Designing a nanobody against the toxin RelE

The target was the addiction module toxin RelE from Flavobacterium: MNYKVTVHENFKKELKPLAKKFPSLKSDIQYLLDNIEKELALSTDLGDGFRKINLKIKSKGKGSSGGGRIITYETIIEVNQKEILLSSIYNKTDFDAIDLSILKKNLRL

The starting nanobody, numbered sequentially along its chain, was: QVQLQESGGGLVQPGGSLRLSCAASGFTFKYYVLSWVRQAPGEGREWVSYISVSNGNTYYADSVKGRFTIARDNVKNTLYLLMDSLKSDDTAVYYCARAGLIQALDGNVDDYDVWGQGTQVTVSS

Computed backbone of the complex, before any changes:
């Protein structure tokens, strides 16, 4: 399975302030991308093509309570190719759960 | 081992053409942005060109627009720079440089983590 990764403008907007707060964040996301197949296999299915990936943020220290979340939207391009749209990112301690209906509206999917 | 290897430089006359190649190995090429950056003798590094991984759009420094063409081959893990209408001001060492896709999102890539050895381009009148 080949994964093409694209980044939504909403993800970029949400990333900017978080990256200022957490200096390791961009590197942590790049590490996740380098392991995207494994990360998707461990992710939570939210339905309608959305998945929630746990993100370890090294500059927050150890533990899952110091981590973040990435929401992806998956589209099948070909039999062996999927597009993974990085749709939303948030700090776990700032939000208990994401509202998919609001997210879908903001992404215009 | 993560590596970038440039080739294709040389000595050309003004108005001439060259094609530079950057062979990449040791990483998942499609999750990284590669740029061409050049450094003339006694000067700082000048960004030349970049191709977006997400949408394939190409970007060029004003000094090279209309003369240089960047291309990316994800099957061969190779970045190219086709240089036409070369001028003496284009004389420099040309480097291929890598940045993570996330690091390059805002289009202002100044945090390259891997550099090639460079290839010399000399345009002599």
């Amino acid at each position: 399975m080949n994964y093409k990764v694209t980044v939504h403008e909403n993800f970029k907007k949400e990333l900017k302030p978080l990256a200022k707060k957490f200096p390791s964040l961009k590197s942590d996301i790049q590490y996740l991308l380098d392991n995207i197949e494994k990360e998707l296999a461990l992710s939570t299915d939210l339905g309608d093509g959305f998945r929630k990936i746990n993100l370890k943020i090294k500059s927050k220290g150890k533990g899952s309570s110091g981590g973040g979340r990435i929401i992806t939207y998956e589209t099948i391009i070909e039999v062996n190719q999927k597009e993974i749209l990085l749709s939303s990112i948030y700090n776990k301690t700032d939000f208990d759960a994401i509202d998919l209906s609001i997210l879908k509206k903001n992404l215009r999917l | 081992q993560v590596q970038l290897q440039e080739s294709g430089g040389g000595l050309v006359q003004p108005g001439g053409s060259l094609r530079l190649s950057c062979a990449a190995s040791g990483f998942t090429f499609k999750y990284y942005v590669l740029s061409w950056v050049r450094q003339a003798p006694g000067e700082g590094r000048e960004w030349v060109s970049y191709i977006s991984v997400s949408n394939g759009n190409t970007y060029y420094a004003d000094s090279v627009k209309g003369r240089f063409t960047i291309a990316r081959d994800n099957v061969k893990n190779t970045l190219y720079l086709l240089m036409d209408s070369l001028k003496s001001d284009d004389t420099a060492v040309y480097y291929c440089a890598r940045a993570g896709l996330i690091q390059a999102l805002d289009g202002n890539v100044d945090d390259y983590d891997v550099w090639g050895q460079g290839t010399q381009v000399t345009v002599s009148s």

Every structure and outcome here reflects a computer prediction of the interface, and none was measured in a laboratory.

Step 1. The binder substitutions S54K, L101F and L105I were predicted to weaken binding greatly. In CDR3, L101 had made a backbone hydrogen bond to target Q30, and L105 had rested against target V7 and K12, while S54 in CDR2 had no stable partner. The variant could not be placed reliably, so its new contacts were unknown and no single substitution could be blamed.

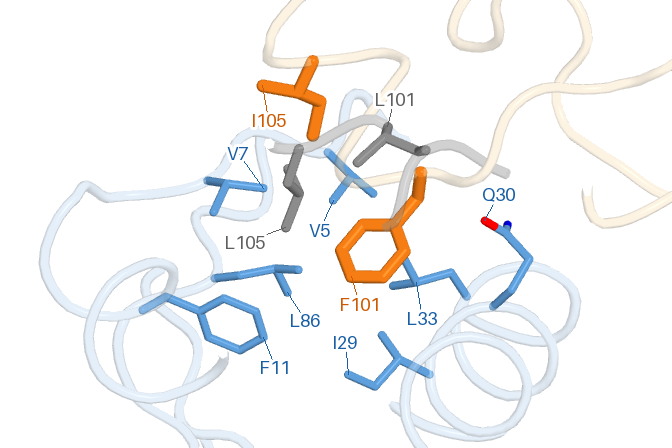
L101F and L105I near target V5, V7 and Q30, with old side chains gray, new ones orange and target residues blue. Each close-up shows one of several predicted models, with close polar atoms joined by dashes; a bond that most other predictions lack is treated as absent in the text.

Step 2. G100L, in CDR3, was predicted to weaken binding sharply. The glycine had only grazed target Q30, and with leucine no dependable complex emerged. The larger, less flexible residue may have disturbed the loop in this particular sequence, but the contacts did not establish a cause.

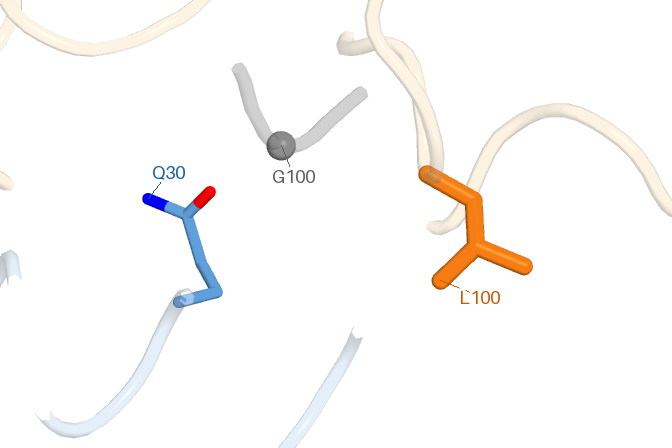
G100L beside target Q30, overlaid on the parent pose.

Step 3. Combining G100S, L101R and I102L gave much weaker predicted binding. Binder I102 had nestled against target K26, I29 and L33, and the backbones of binder residues 101 and 102 had both bonded to target Q30. Adding a charge and reshaping the neighboring side chains may have upset this arrangement, although no trustworthy structure was available to check.

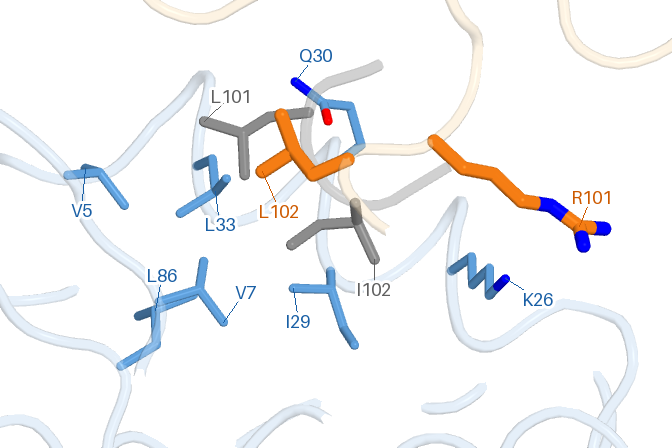
I102L and L101R near target K26, I29, Q30 and L33, overlaid on the parent pose.

Step 4. I102K alone was predicted to weaken binding severely, and it left the binder's position uncertain. Isoleucine had offered a branched hydrocarbon to target I29 and L33. Lysine probably suited that nonpolar patch poorly, and it would also have brought a positive charge close to target K26.

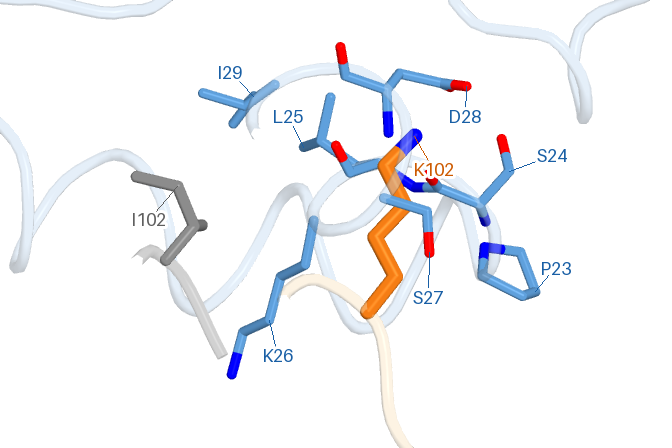
I102K near target K26, S27 and I29, overlaid on the parent pose.

Step 5. With K30F, Q103D and L105Q, predicted binding became far weaker. In CDR1, K30 had donated a hydrogen bond to the backbone of target Y3, which a phenylalanine side chain cannot do. Binder Q103 had leaned on target K26, and binder L105 on target V7 and K12. With no credible model of the variant, the effects could not be separated.

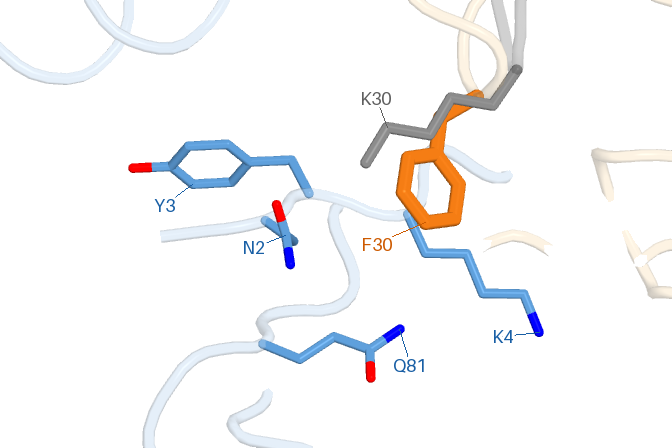
K30F near target N2, Y3 and K4.

Step 6. Y31L, Q103E and L105F together were predicted to weaken binding greatly. Binder Y31 had lain against target V5, L33 and I36, bonding through its hydroxyl to the backbone of target Y3 and through its own backbone to target Q30. Losing that tyrosine was a plausible cause, but the complex was unresolved and the CDR3 substitutions could also have contributed.

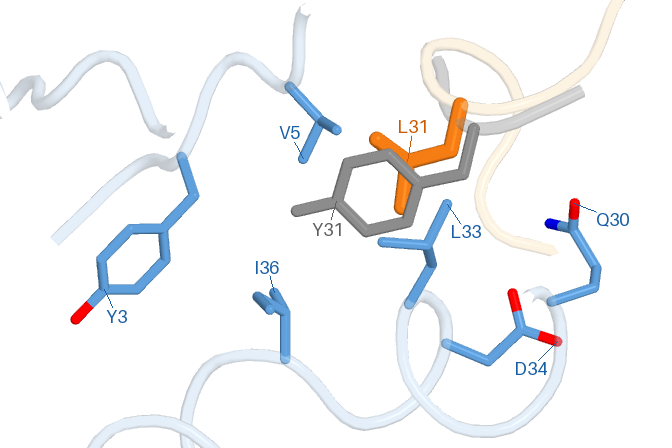
Y31L among target Y3, V5, L33 and I36, overlaid on the parent pose.

Step 7. Y31I by itself led to much weaker predicted binding, with no settled placement on the target. Isoleucine kept the position hydrophobic but lacked both the flat ring and the hydroxyl that had reached target Y3. This suggested that the site needed more than a greasy side chain.

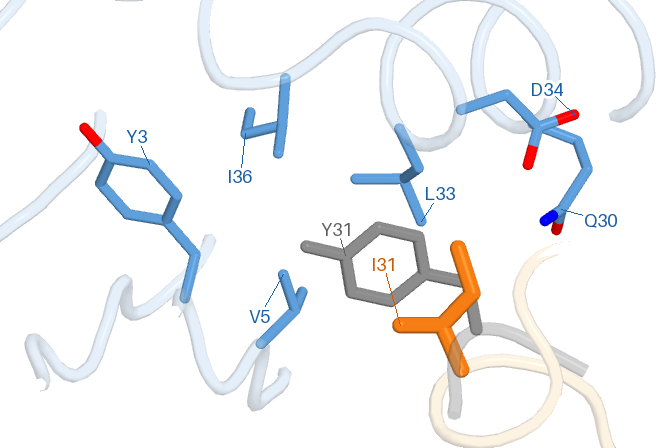
Y31I among target Y3, V5, L33 and I36, overlaid on the parent pose.

Step 8. F29S, N57G and G100L were predicted to strengthen binding greatly, and this variant replaced the starting design as the parent sequence. Binder F29 had made no lasting contact, whereas S29 hydrogen-bonded to target Q30 and D34. Binder L100 settled against target Q30, and position 57 still had no partner. Elsewhere, binder S54 gained hydrogen bonds to the backbone of target V5, and binder N55 bonded to target T6. Meanwhile, binder K30 let go of target Y3, and binder Y32 of target Q30 and D34. The interface thus appeared to have shifted, bringing CDR2 onto the target strand. Since G100L alone had fared badly, its effect evidently depended on the accompanying substitutions, and none could take sole credit.

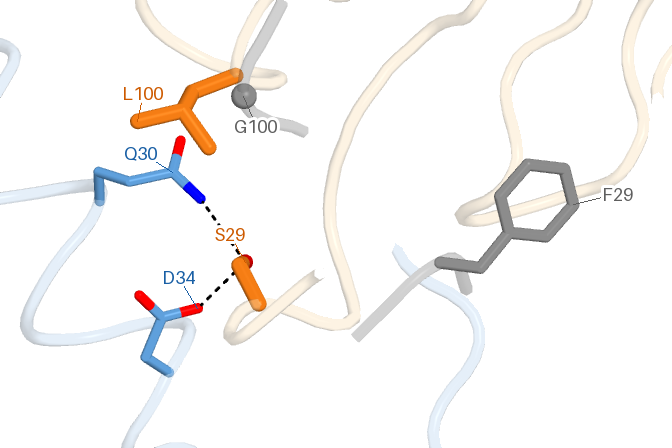
F29S and G100L beside target Q30 and D34, with the old binder overlaid on the new pose.

Step 9. S52D, in CDR2, was predicted to strengthen binding and was carried into the parent sequence. Serine had no regular contact, and aspartate merely brushed target V5. Nearby, binder N55 gained a hydrogen bond to the backbone of V5, while binder S54 lost its backbone bond to that residue but kept its side-chain bond. The benefit may therefore have been indirect, through the shape of the loop.

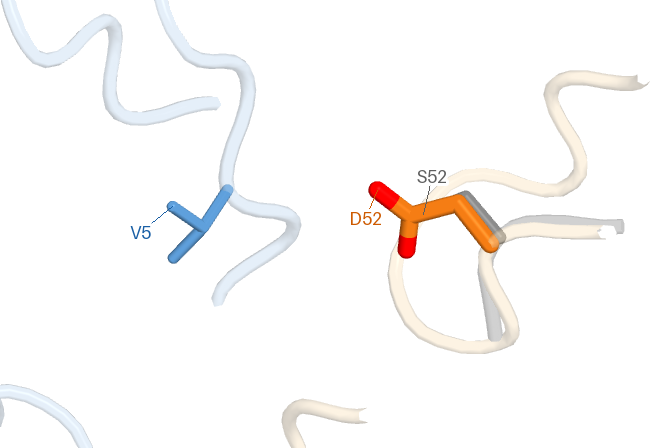
S52D beside target V5.

Step 10. S54G left predicted binding about the same, so the parent sequence stayed. Glycine gave up the serine's hydrogen bond to the backbone of target V5 and only skimmed target K4. Binder L101 also left target V5, while binder Q103 came against target K26. The serine's bond seemed dispensable, or its loss was offset.

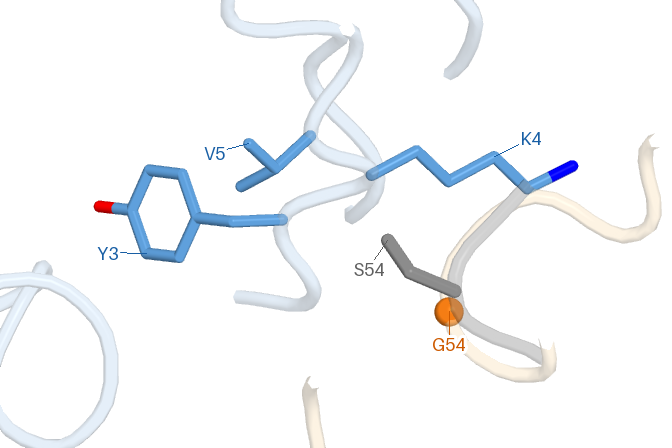
S54G beside target Y3, K4 and V5.

Step 11. S54N made little difference to predicted binding and was not retained. Asparagine bonded to the backbone of target Y3 as well as V5, but binder N55 lost its bond to target T6 and binder L101 its packing against V5. The gain on the strand was apparently balanced by those losses.

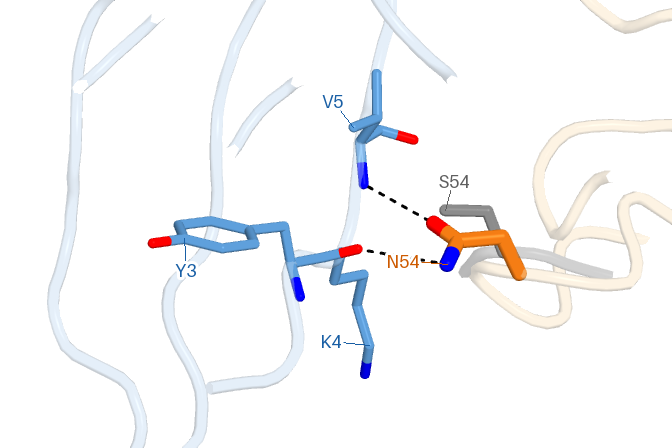
S54N beside target Y3, K4 and V5.

Step 12. S29E, D52R and D106Y were predicted to weaken binding drastically, and no reliable complex resulted. In the parent sequence, S29 had bonded to target D34, and D106 had formed a salt bridge with target K26. Glutamate might have repelled D34, and tyrosine could not keep the ion pair, but the charge reversal at binder position 52 might have mattered too.

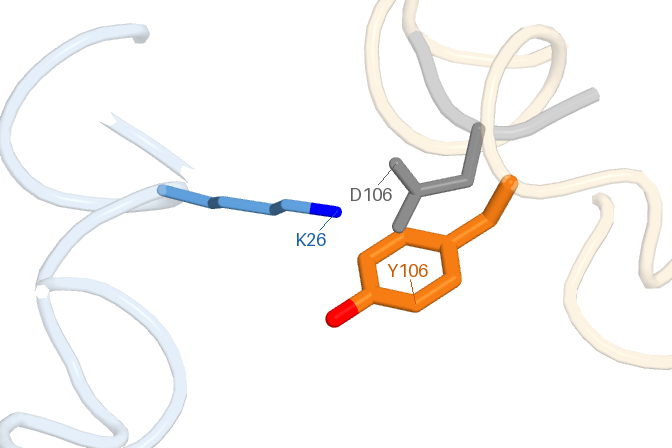
D106Y beside target K26, overlaid on the parent pose.

Step 13. For Y31Q, the prediction was much weaker binding. Glutamine bonded to the backbone of target V5, but the tyrosine's packing against target V5, L33 and I36 vanished, along with its bonds to target Y3 and Q30. Binder S29 lost its bond to target D34, and binder S54 and N55 lost theirs to V5. New CDR3 contacts with target V7, F11 and K26 did not compensate, suggesting that the tyrosine also held its neighbors in place.

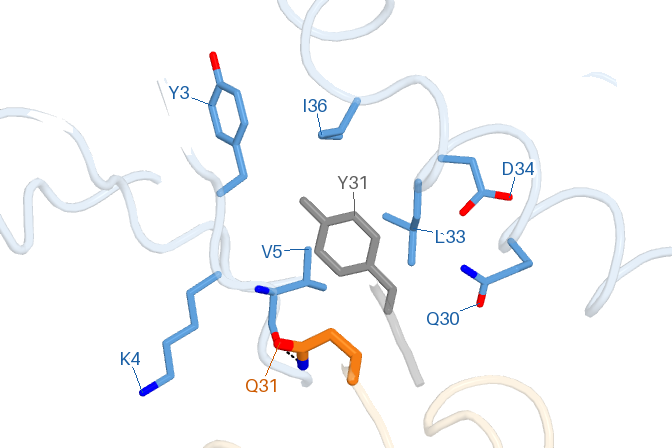
Y31Q among target Y3, V5, L33 and I36.

Step 14. Making D52S, N55T and I102Y together was predicted to weaken binding greatly. This undid step 9, shortened the side chain that had bonded to target V5 and T6, and put a bulky ring where isoleucine had fitted against the target helix. Any of these could have contributed, and the new contacts could not be determined.

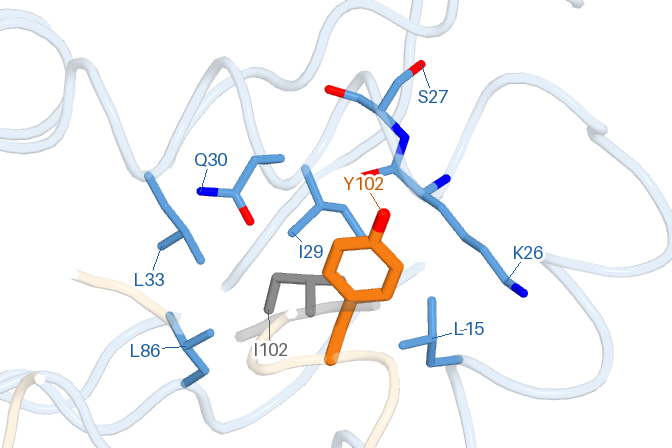
I102Y near target K26, I29, Q30 and L33.

Step 15. L100K, Q103S and D111E were predicted to weaken binding. Lysine still lay against target Q30, as leucine had, and binder position 111 remained without a partner. Binder Q103 had hydrogen-bonded to target S27, whereas the shorter serine only grazed target K26. Packing also lapsed between binder L101 and target V5, and between binder I102 and target Q30, hinting at a looser CDR3.

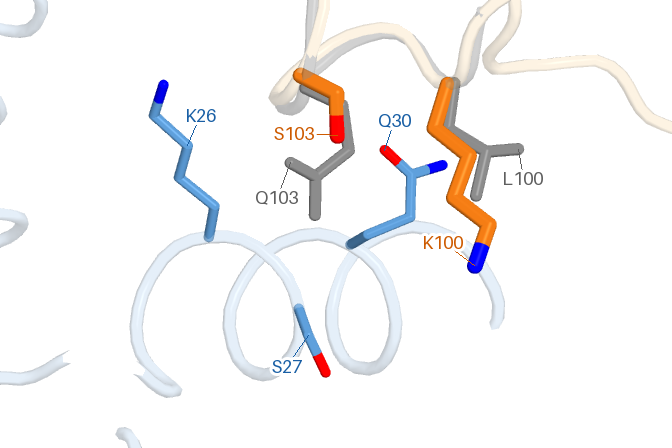
Q103S and L100K near target K26, S27 and Q30.

Step 16. Under N55R, L101T and L105F, predicted binding weakened steeply. Binder N55 had bonded to target V5 and T6, while the leucines had covered target V5 and V7. All three substitutions thus altered residues facing the same strand and may have spoiled the fit there, though the variant's placement was too uncertain to tell.

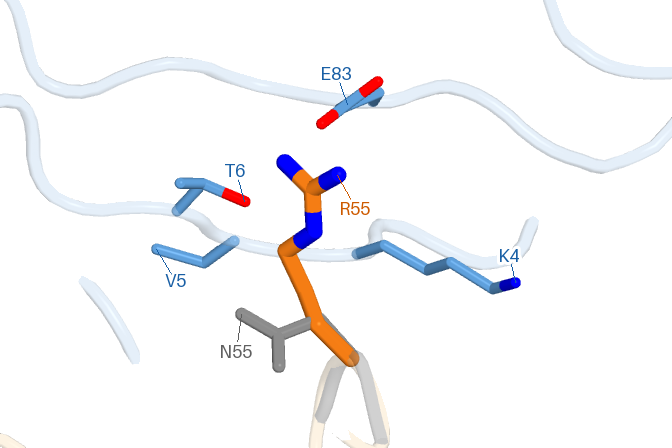
N55R near target K4, V5 and T6, overlaid on the parent pose.

Step 17. S54W was predicted to weaken binding. Tryptophan lay against target K4 and bonded to it through its own backbone, but the serine's bond to target V5 disappeared, as did those from binder N55 to target V5 and T6. Because glycine and asparagine had been tolerated here, the likely problem was bulk that displaced the neighboring residue.

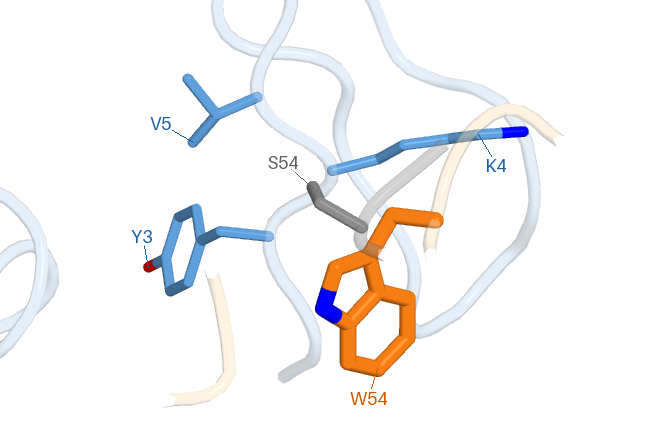
S54W beside target Y3, K4 and V5.

Step 18. S29L, S54Y and I102Q produced far weaker predicted binding and no convincing complex. Leucine lacked the hydroxyl that had bonded to target D34, tyrosine added bulk beside the target strand, and glutamine offered a polar group where isoleucine had met target I29 and L33. Each was a plausible liability, but none was tested alone.

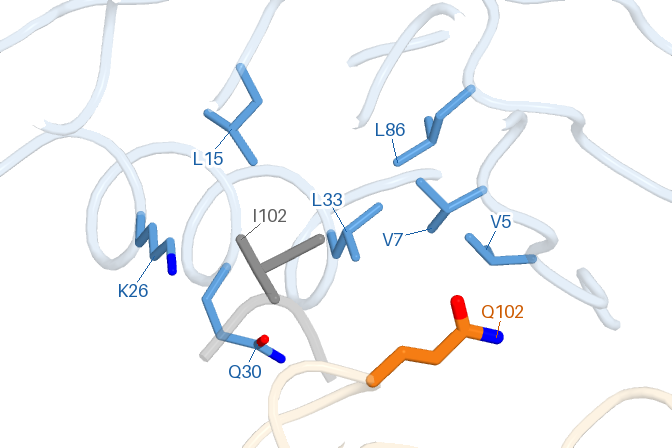
I102Q near target K26, Q30 and L33, overlaid on the parent pose.

The best design came from step 9, carried F29S, S52D, N57G and G100L, and was predicted to bind far more strongly than the start: QVQLQESGGGLVQPGGSLRLSCAASGFTSKYYVLSWVRQAPGEGREWVSYIDVSNGGTYYADSVKGRFTIARDNVKNTLYLLMDSLKSDDTAVYYCARALLIQALDGNVDDYDVWGQGTQVTVSS

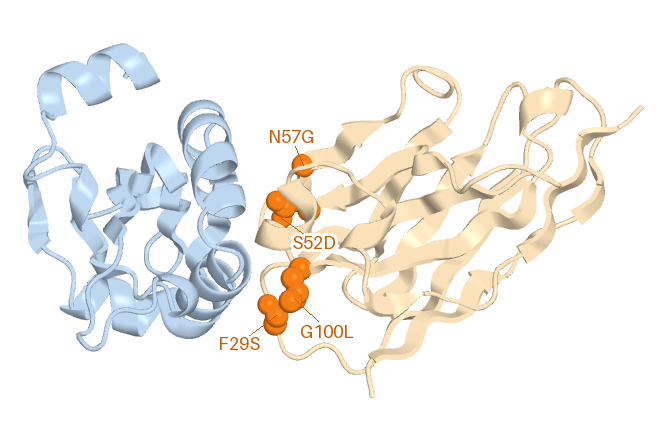
The final complex, with the target pale blue, the binder pale orange and side chains that differ from the start as orange spheres.

Overall, the predictions favored a binder that spanned the target's strand from Y3 to V7 and its helix from K26 to I36. The clearest preferences were tyrosine at binder position 31, whose ring and hydroxyl linked the two, and isoleucine at 102, against the nonpolar face of the helix. Leucines at 100, 101 and 105 covered target Q30, V5 and V7 respectively, while the binder backbone at 31, 101 and 102 bonded to Q30.

Around this core, the favored design used polar partners: binder S29 for target D34, binder N55 for target V5 and T6, binder Q103 for target S27, and binder D106 for target K26. These, like the leucines, were mostly varied in combination, so their individual importance was less certain. Aspartate at binder position 52 helped despite little direct contact, and position 54 accepted glycine, serine or asparagine. The predictions argued against replacing Y31, putting a positive charge at 102 or crowding 54 with a large ring. They also cautioned against judging a substitution in only one background, since G100L was harmful alone yet belonged to the best design.